# Substitutions in a minibinder against NifX

The target was nitrogen fixation protein NifX from Paenibacillaceae.

Target sequence: MKVAFASKDGKRIDAHFGQCSSFSIFELKEEKYRWLESRTVHADSDTDEHDIRVARRVESIGDCTLLFVSSIGNDAVKQLMKDGIMILKVEPESEVIPQMDGLLNLLRERPPLWLVKAARRAGEWSD

Starting binder sequence: SEEEKERLREILRKGGVSEKIIDEIIRKASEPNARYNVQQLIDILEAIPPEDIKEVAEFLLKLMQ

The predicted pose of the binder on its target:
Amino acid sequence: MKVAFASKDGKRIDAHFGQCSSFSIFELKEEKYRWLESRTVHADSDTDEHDIRVARRVESIGDCTLLFVSSIGNDAVKQLMKDGIMILKVEPESEVIPQMDGLLNLLRERPPLWLVKAARRAGEWSD
Amino acid sequence: SEEEKERLREILRKGGVSEKIIDEIIRKASEPNARYNVQQLIDILEAIPPEDIKEVAEFLLKLMQ
């Protein structure tokens, strides 16, 4: 299962989804997680409309199951949910690693059914 | 808007959420700087299977606390 963070530096969740310049990507597998990459979003043109900026970012994390973000607009939420990407909103400047630790702990102890279903779907397509 | 709130109530009732919890969800989503606003909750809950609505709604409420 891949998890995306709207984070410029990979440490803090600090960017509005529609303005985010990069995503930090983690893989959660076999009760462990590892950092995979920093995904740089292709630069916006000054003439790009809002919906194109949103679509670019949605596409850049299209292989992910979860998104952690501090700020996101309604149209981006709608598009991500159509792609089966759950949105976990956190306080601005929340730290990335504590969120991954919390997610791993949730999966170990009392995983919600929706999260188990999401992880199962990701396992089928991630191979 | 009141139309969005009523839509959210309808979704939550069909998902089996108690009226007390529905009221709390709408109250939290209506606050300034709400973690999830009413429209965002509608869009999230409409995209998940009906049998999962109660669990997801209660999980999101915990995040809004």
């Amino acid at each position: 299962m891949k998890v995306a963070f709207a984070s410029k530096d990979g440490k803090r969740i600090d960017a509005h989804f529609g303005q985010c310049s990069s995503f930090s990507i983690f893989e959660l597998k076999e009760e462990k997680y590892r950092w995979l990459e920093s995904r740089t979003v292709h630069a916006d043109s000054d003439t790009d409309e809002h919906d194109i900026r949103v679509a670019r970012r949605v596409e850049s994390i299209g292989d992910c199951t979860l998104l952690f973000v501090s700020s996101i607009g309604n149209d981006a939420v709608k598009q991500l949910m159509k792609d089966g990407i759950m949105i976990l909103k956190v306080e601005p400047e929340s730290e990335v690693i504590p969120q991954m630790d919390g997610l791993l702990n949730l999966l170990r102890e009392r995983p919600p059914l929706w999260l188990v279903k999401a992880a199962r779907r990701a396992g089928e397509w991630s191979d | 808007s009141e139309e969005e709130k009523e839509r959210l109530r309808e979704i939550l009732r069909k998902g089996g959420v108690s009226e007390k919890i529905i009221d709390e969800i709408i109250r939290k989503a209506s606050e300034p700087n709400a973690r999830y606003n009413v429209q965002q909750l509608i869009d999230i809950l409409e995209a998940i299977p009906p049998e999962d609505i109660k669990e997801v709604a209660e999980f999101l409420l915990k995040l809004m606390q």

All structures and binding outcomes here were predicted by computation, and none was measured.

1. Q39→M in binder helix 3 had a likely neutral binding outlook. The glutamine had rested against target N74, whereas the methionine only grazed it, which suggested that this contact contributed little. The starting sequence remained the working design.

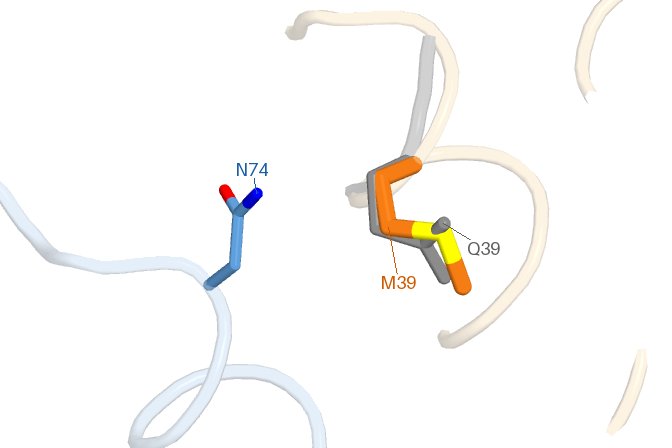
Q39→M beside target N74, with the old side chain in gray, the new one in orange and the target in blue. Dashes in these pictures mark polar contacts in a single prediction; the text goes by what most predictions agree on, which may be fewer bonds.

2. There was reason to expect that E55→V, in binder helix 4, made binding much weaker. The glutamate had lain against target P112, L113 and W114 and hydrogen-bonded to the backbone of the last two. Valine, short and without a side-chain acceptor, kept only the P112 contact. The lost backbone bonds probably accounted for much of the drop, and E55 was retained.

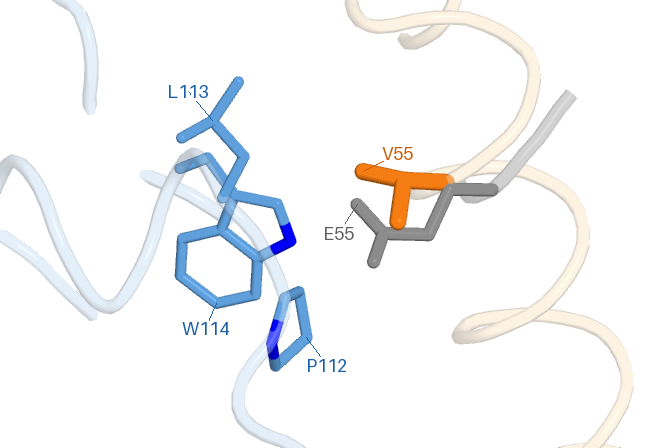
E55→V with target P112, L113 and W114.

3. Y36→F, in a binder loop, was a probable large impairment to binding. The tyrosine had leaned on target K89 and hydrogen-bonded to the backbone of I87 and K89. The variant could not be placed reliably on the target, so its contacts were unknown. Since phenylalanine lacks only the hydroxyl, that group appeared to be an important anchor. Y36 was kept.

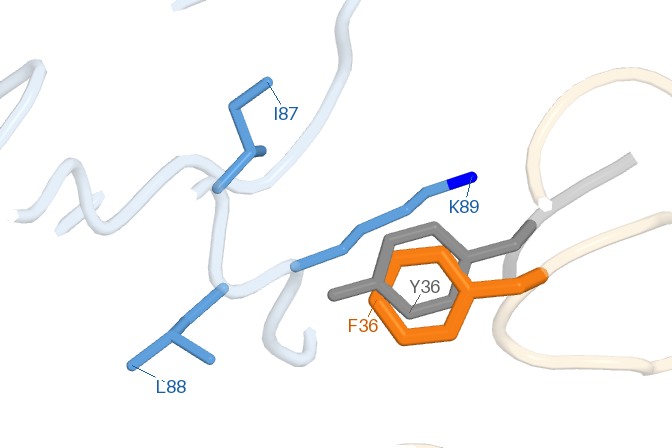
Y36→F with target I87, L88 and K89.

4. D52→Y, in binder helix 4, was annotated as probably a far worse binder. The aspartate had formed a salt bridge with target K117. Tyrosine lay against L113 and K117 but carried no charge, and the neighbouring bridge from binder E51 to K117 also disappeared. The added packing seemed a poor exchange for the charge pairing, and the variant was dropped.

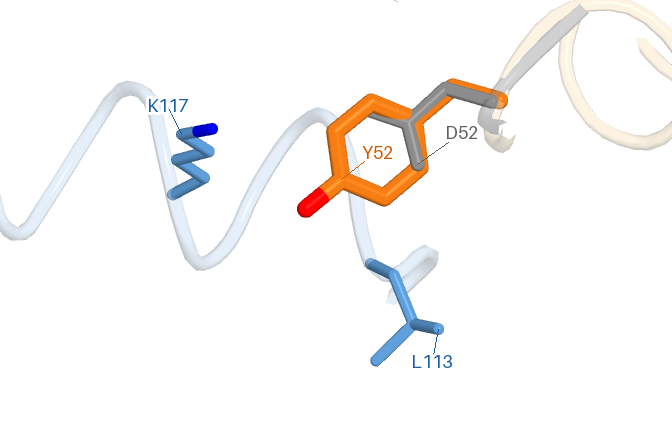
D52→Y with target L113 and K117.

5. Following E55→R, the binder was predicted to bind far more weakly. Like valine, arginine touched target P112 but lost the packing and backbone hydrogen bonds at L113 and W114. Its side chain donates hydrogen bonds where glutamate accepts them, so length and polarity were apparently not enough. A new contact between binder D52 and target L113 did not compensate, and E55 stayed.

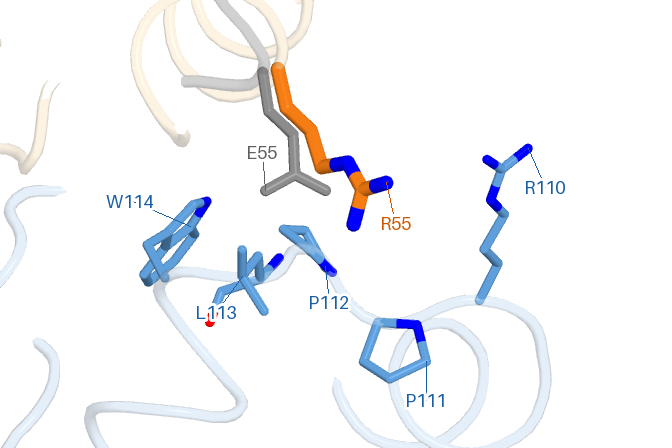
E55→R beside the target segment from R110 to W114.

6. The computed binding call for R35→L, in the binder loop, was a gain. Leucine preserved the backbone hydrogen bond and packing with target K89, gave up arginine's salt bridge to E91, and added contact with V90. Nonpolar contact with this target loop seemed to be worth more than that charge pair. The variant became the working design.

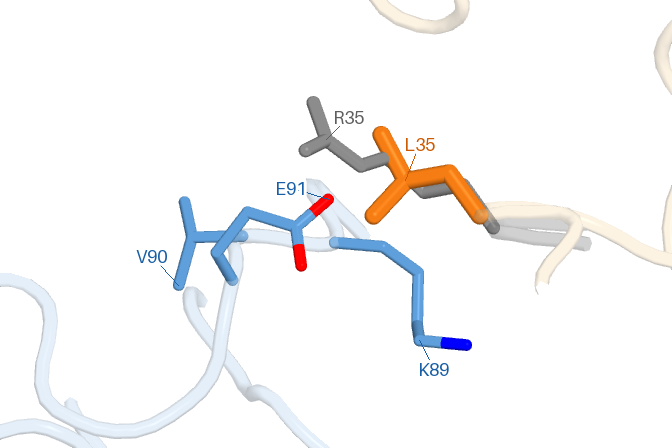
R35→L with target K89, V90 and E91.

7. L35→I had a likely negative binding outlook. The backbone hydrogen bond to target K89 survived, but the packing against K89 and V90 did not. The two isomers are similarly hydrophobic, so shape was the probable cause: isoleucine branches nearer the backbone and places its bulk differently. L35 was retained.

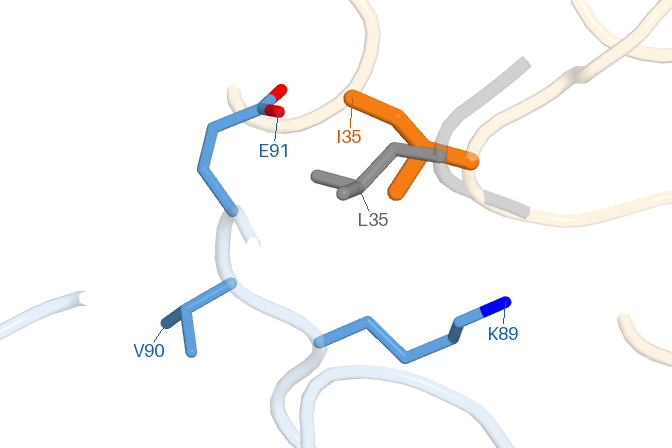
L35→I with target K89, V90 and E91.

8. I25→V, in binder helix 2, was expected to make binding neither stronger nor weaker. Neither residue held a consistent contact with the target, and removing a carbon here appeared to be tolerated. The working design kept I25.

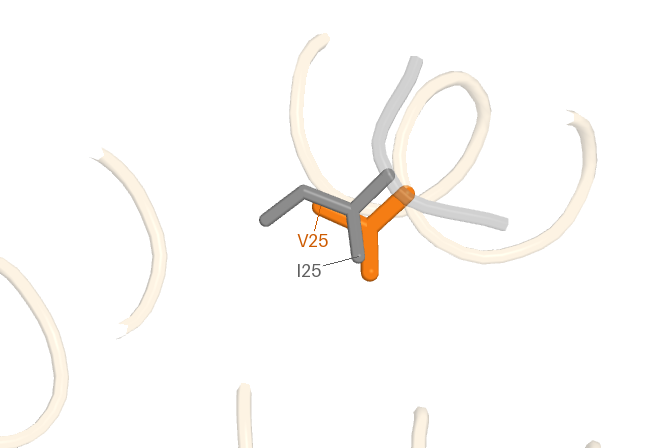
I25→V, with no target residue near enough to draw.

9. D52→H was a probable severe impairment to binding. Histidine contacted target L113 and K117, with a hydrogen bond to K117 in place of the aspartate's salt bridge, while binder Q40 gained packing against target N74. Taken with the tyrosine result, this suggested that position 52 needed a negative charge, for which a hydrogen bond was no substitute. D52 stayed.

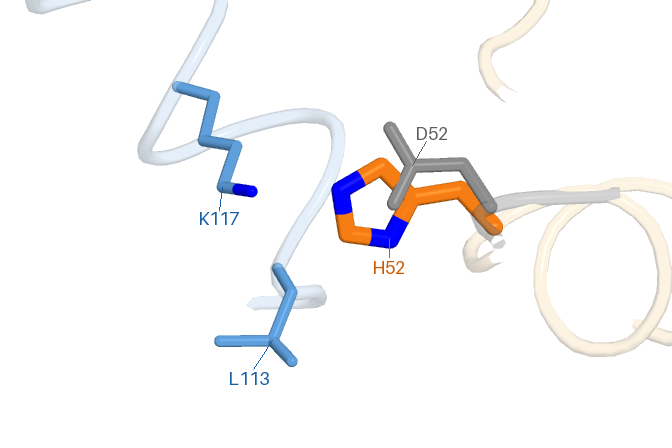
D52→H with target L113 and K117.

10. Y36→F, now in the design carrying L35, was annotated as probably a much worse binder. Again no dependable bound arrangement emerged without the hydroxyl that had linked tyrosine to the backbone of target I87 and K89. The leucine next door did not appear to make that anchor dispensable, and the variant was set aside.

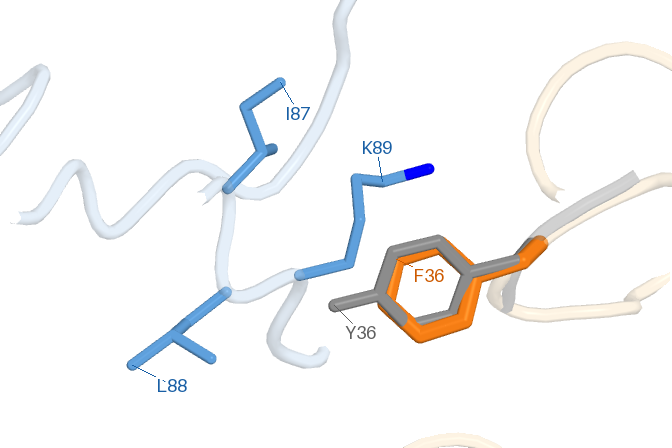
Y36→F overlaid on the earlier design's pose, with target I87, L88 and K89.

11. Following D43→L in helix 3, the binder was predicted to bind more strongly. Aspartate had contacted only target K78, whereas leucine spread across N74, V77 and K78 on the same helix. Binder N37 and Q40 lost their hydrogen bonds to target N74, and Q40 lost its contact with V77. Covering the valine and the aliphatic stem of the lysine with a nonpolar side chain plausibly outweighed those losses. L43 joined L35 in the working design.

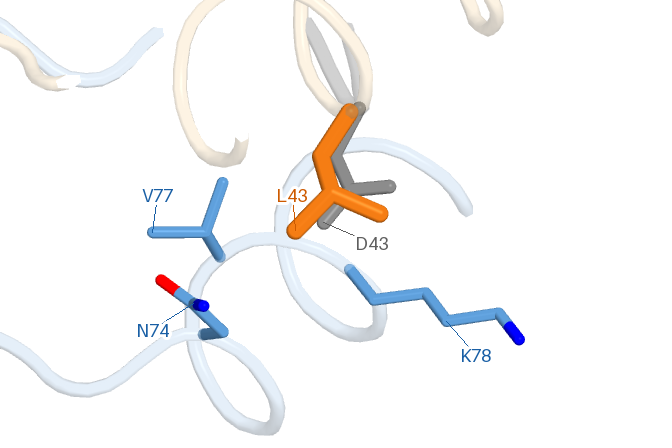
D43→L with target N74, V77 and K78.

12. The computed binding call for D52→K/F59→M, both in binder helix 4, was a large loss. D52 had paired with target K117, and F59 had sat against the hydrophobic L88, L106 and W114. The variant's placement was too uncertain to assign contacts. Lysine may have repelled K117, in keeping with the other losses at position 52, and methionine may have fitted less well than the ring, but the effects could not be separated. Neither substitution was kept.

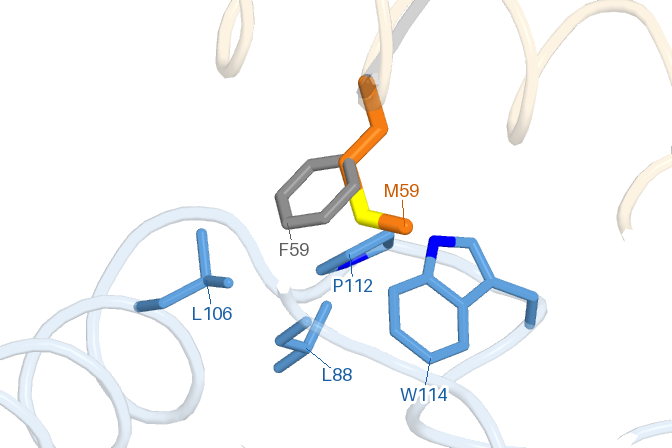
F59→M in the variant overlaid on the earlier design's pose, with target L88, L106, P112 and W114.

13. I21→V, in binder helix 2, had a likely neutral binding outlook. The position made no lasting contact with the target before or after, consistent with a conservative change outside the interface. The working design was unchanged.

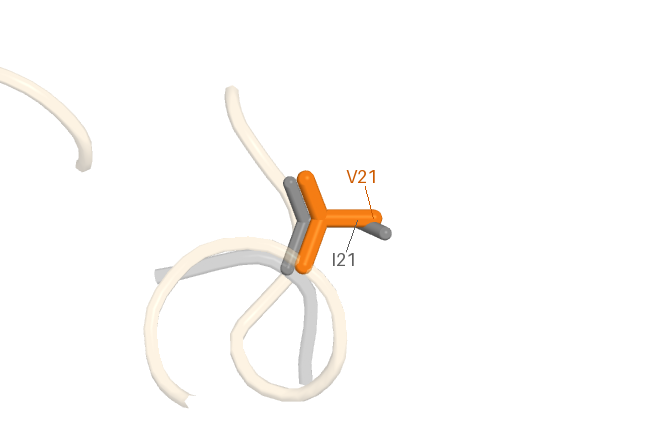
I21→V, with no target residue near enough to draw.

14. There was reason to expect that I25→V, repeated with L43 present, left binding about the same. As before, neither isoleucine nor valine engaged the target persistently, and the substitution was not carried forward.

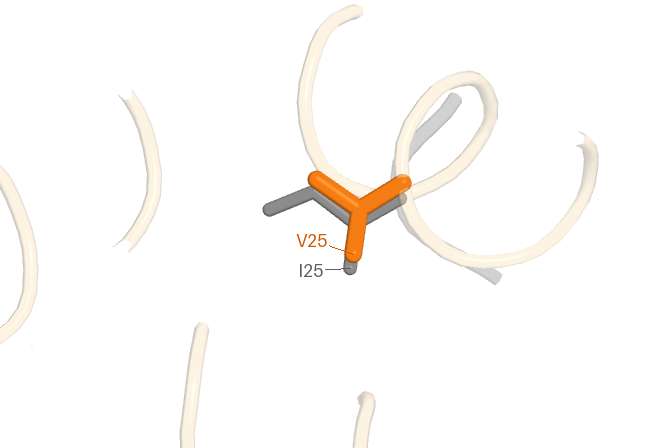
I25→V, with no target residue within drawing range.

15. E55→K was a probable major impairment to binding. Lysine held no stable target contact, losing both the packing along P112, L113 and W114 and the backbone hydrogen bonds. Valine, arginine and lysine all lack a side-chain acceptor, which supported the inference that the glutamate was capping backbone NH groups at the start of a target helix. E55 was retained.

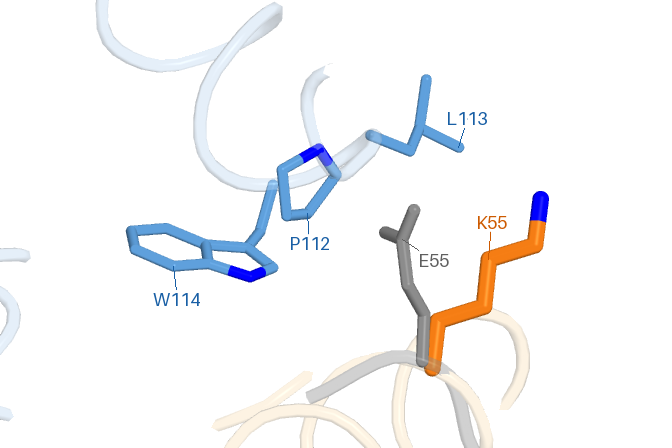
E55→K with target P112, L113 and W114.

16. N37→S/L63→R, in the binder's loop and helix 4 respectively, was annotated as probably a better binder. Serine, like the asparagine before it, only brushed target N74. L63 had scarcely reached target L88, but arginine lay against it and hydrogen-bonded to the backbone of K89, as suits a long side chain tipped with donors. The visible change was at position 63, although neither substitution was tested alone and the gain belonged to the pair. Both entered the working design.

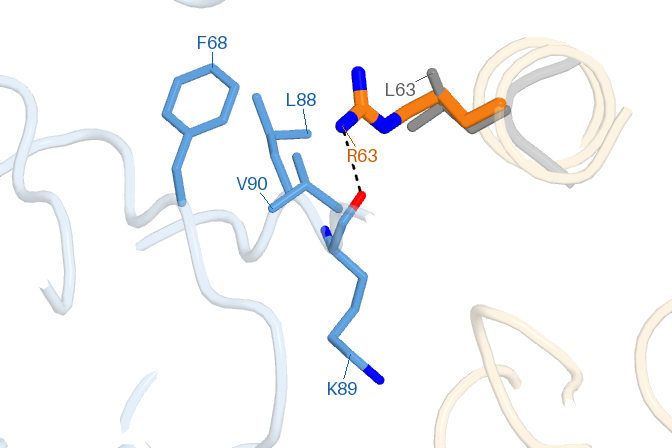
L63→R with target F68, L88, K89 and V90.

17. Following Q39→M in this updated background, the binder was predicted to bind about as strongly as before. This time the glutamine was only marginally in touch with target N74, and methionine settled against it. Binder Q40 also gained a hydrogen bond to target K89. The added contacts did not explain the flat outcome, and Q39 stayed.

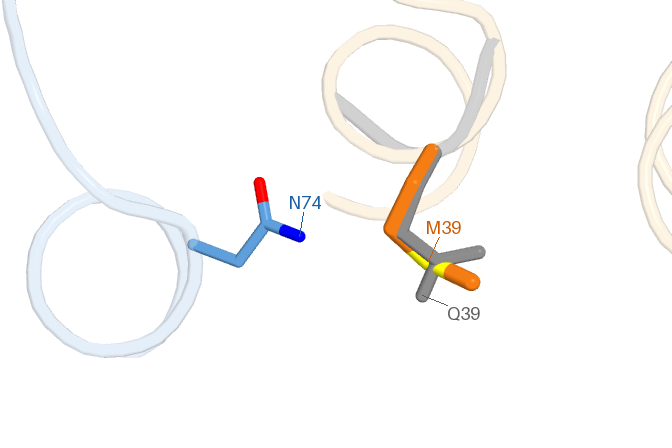
Q39→M with target N74.

18. The computed binding call for A34→S/Q39→M was essentially no change. Binder loop position 34 had no regular target contact as either alanine or serine. M39 again rested on target N74, and binder L35 picked up contact with target E91, with no apparent net benefit. Neither substitution was adopted.

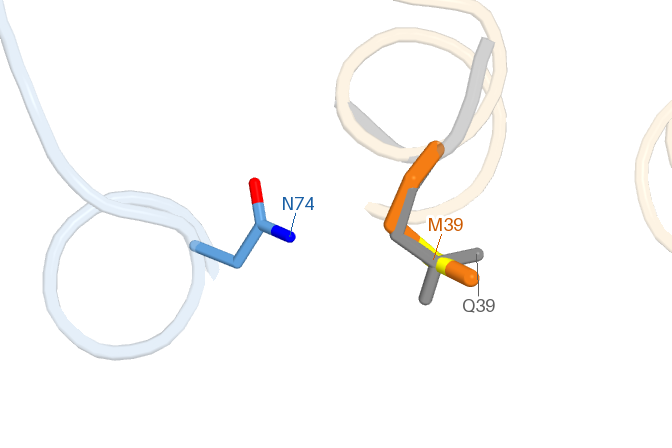
Q39→M from the paired substitution, with target N74.

19. V56→I, in binder helix 4, had a likely neutral binding outlook. Isoleucine kept valine's contact with target W114 and also reached M86. The site seemed to have room for the extra carbon without rewarding it, so V56 remained.

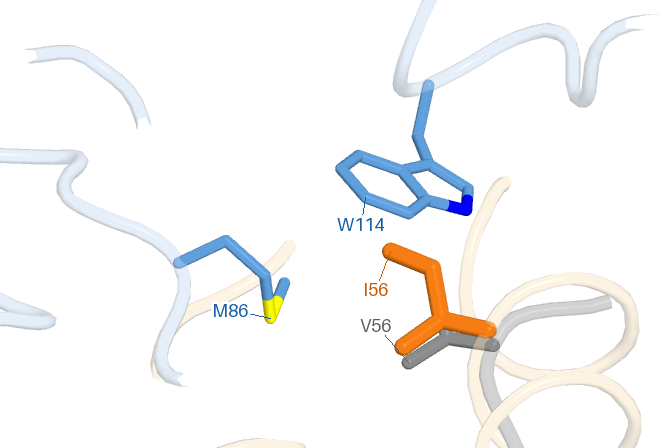
V56→I with target M86 and W114.

The best design overall was variant 16, carrying R35→L/N37→S/D43→L/L63→R. It was predicted to bind far better than the starting design, and its interface was modelled with confidence.

Final binder sequence: SEEEKERLREILRKGGVSEKIIDEIIRKASEPNALYSVQQLILILEAIPPEDIKEVAEFLLKRMQ

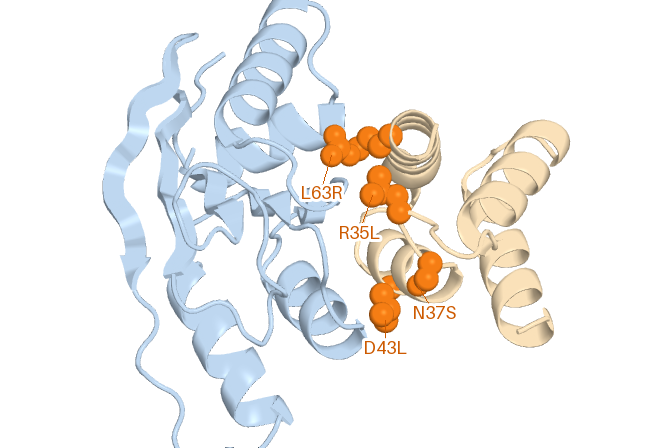
The final complex, with the target in pale blue, the binder in pale orange and the side chains that differ from the start as orange spheres.

The predictions favored a binder that kept its polar anchors: tyrosine at 36 for the backbone of target I87 and K89, glutamate at 55 for the backbone of target L113 and W114, and aspartate at 52, beside E51, for the charge of target K117. Around these, they favored leucine at 35 against target K89 and V90, and leucine at 43 across target N74, V77 and K78. Arginine at 63, reaching target L88 and the K89 backbone, was favored together with serine at 37.

The rest of the modelled interface was largely nonpolar, with binder I44 and A47 on target M81, and binder V56 and F59 around target W114. Binder Q40 added a hydrogen bond to the backbone of target I72. Of these positions only 56 was varied alone, and it accepted either valine or isoleucine.

The changes to avoid, according to the predictions, were removing the hydroxyl at binder position 36, making 52 or 55 neutral or positive, and exchanging leucine for isoleucine at 35. Methionine at 39, alone or with serine at 34, and valine at 21 or 25 offered no predicted advantage.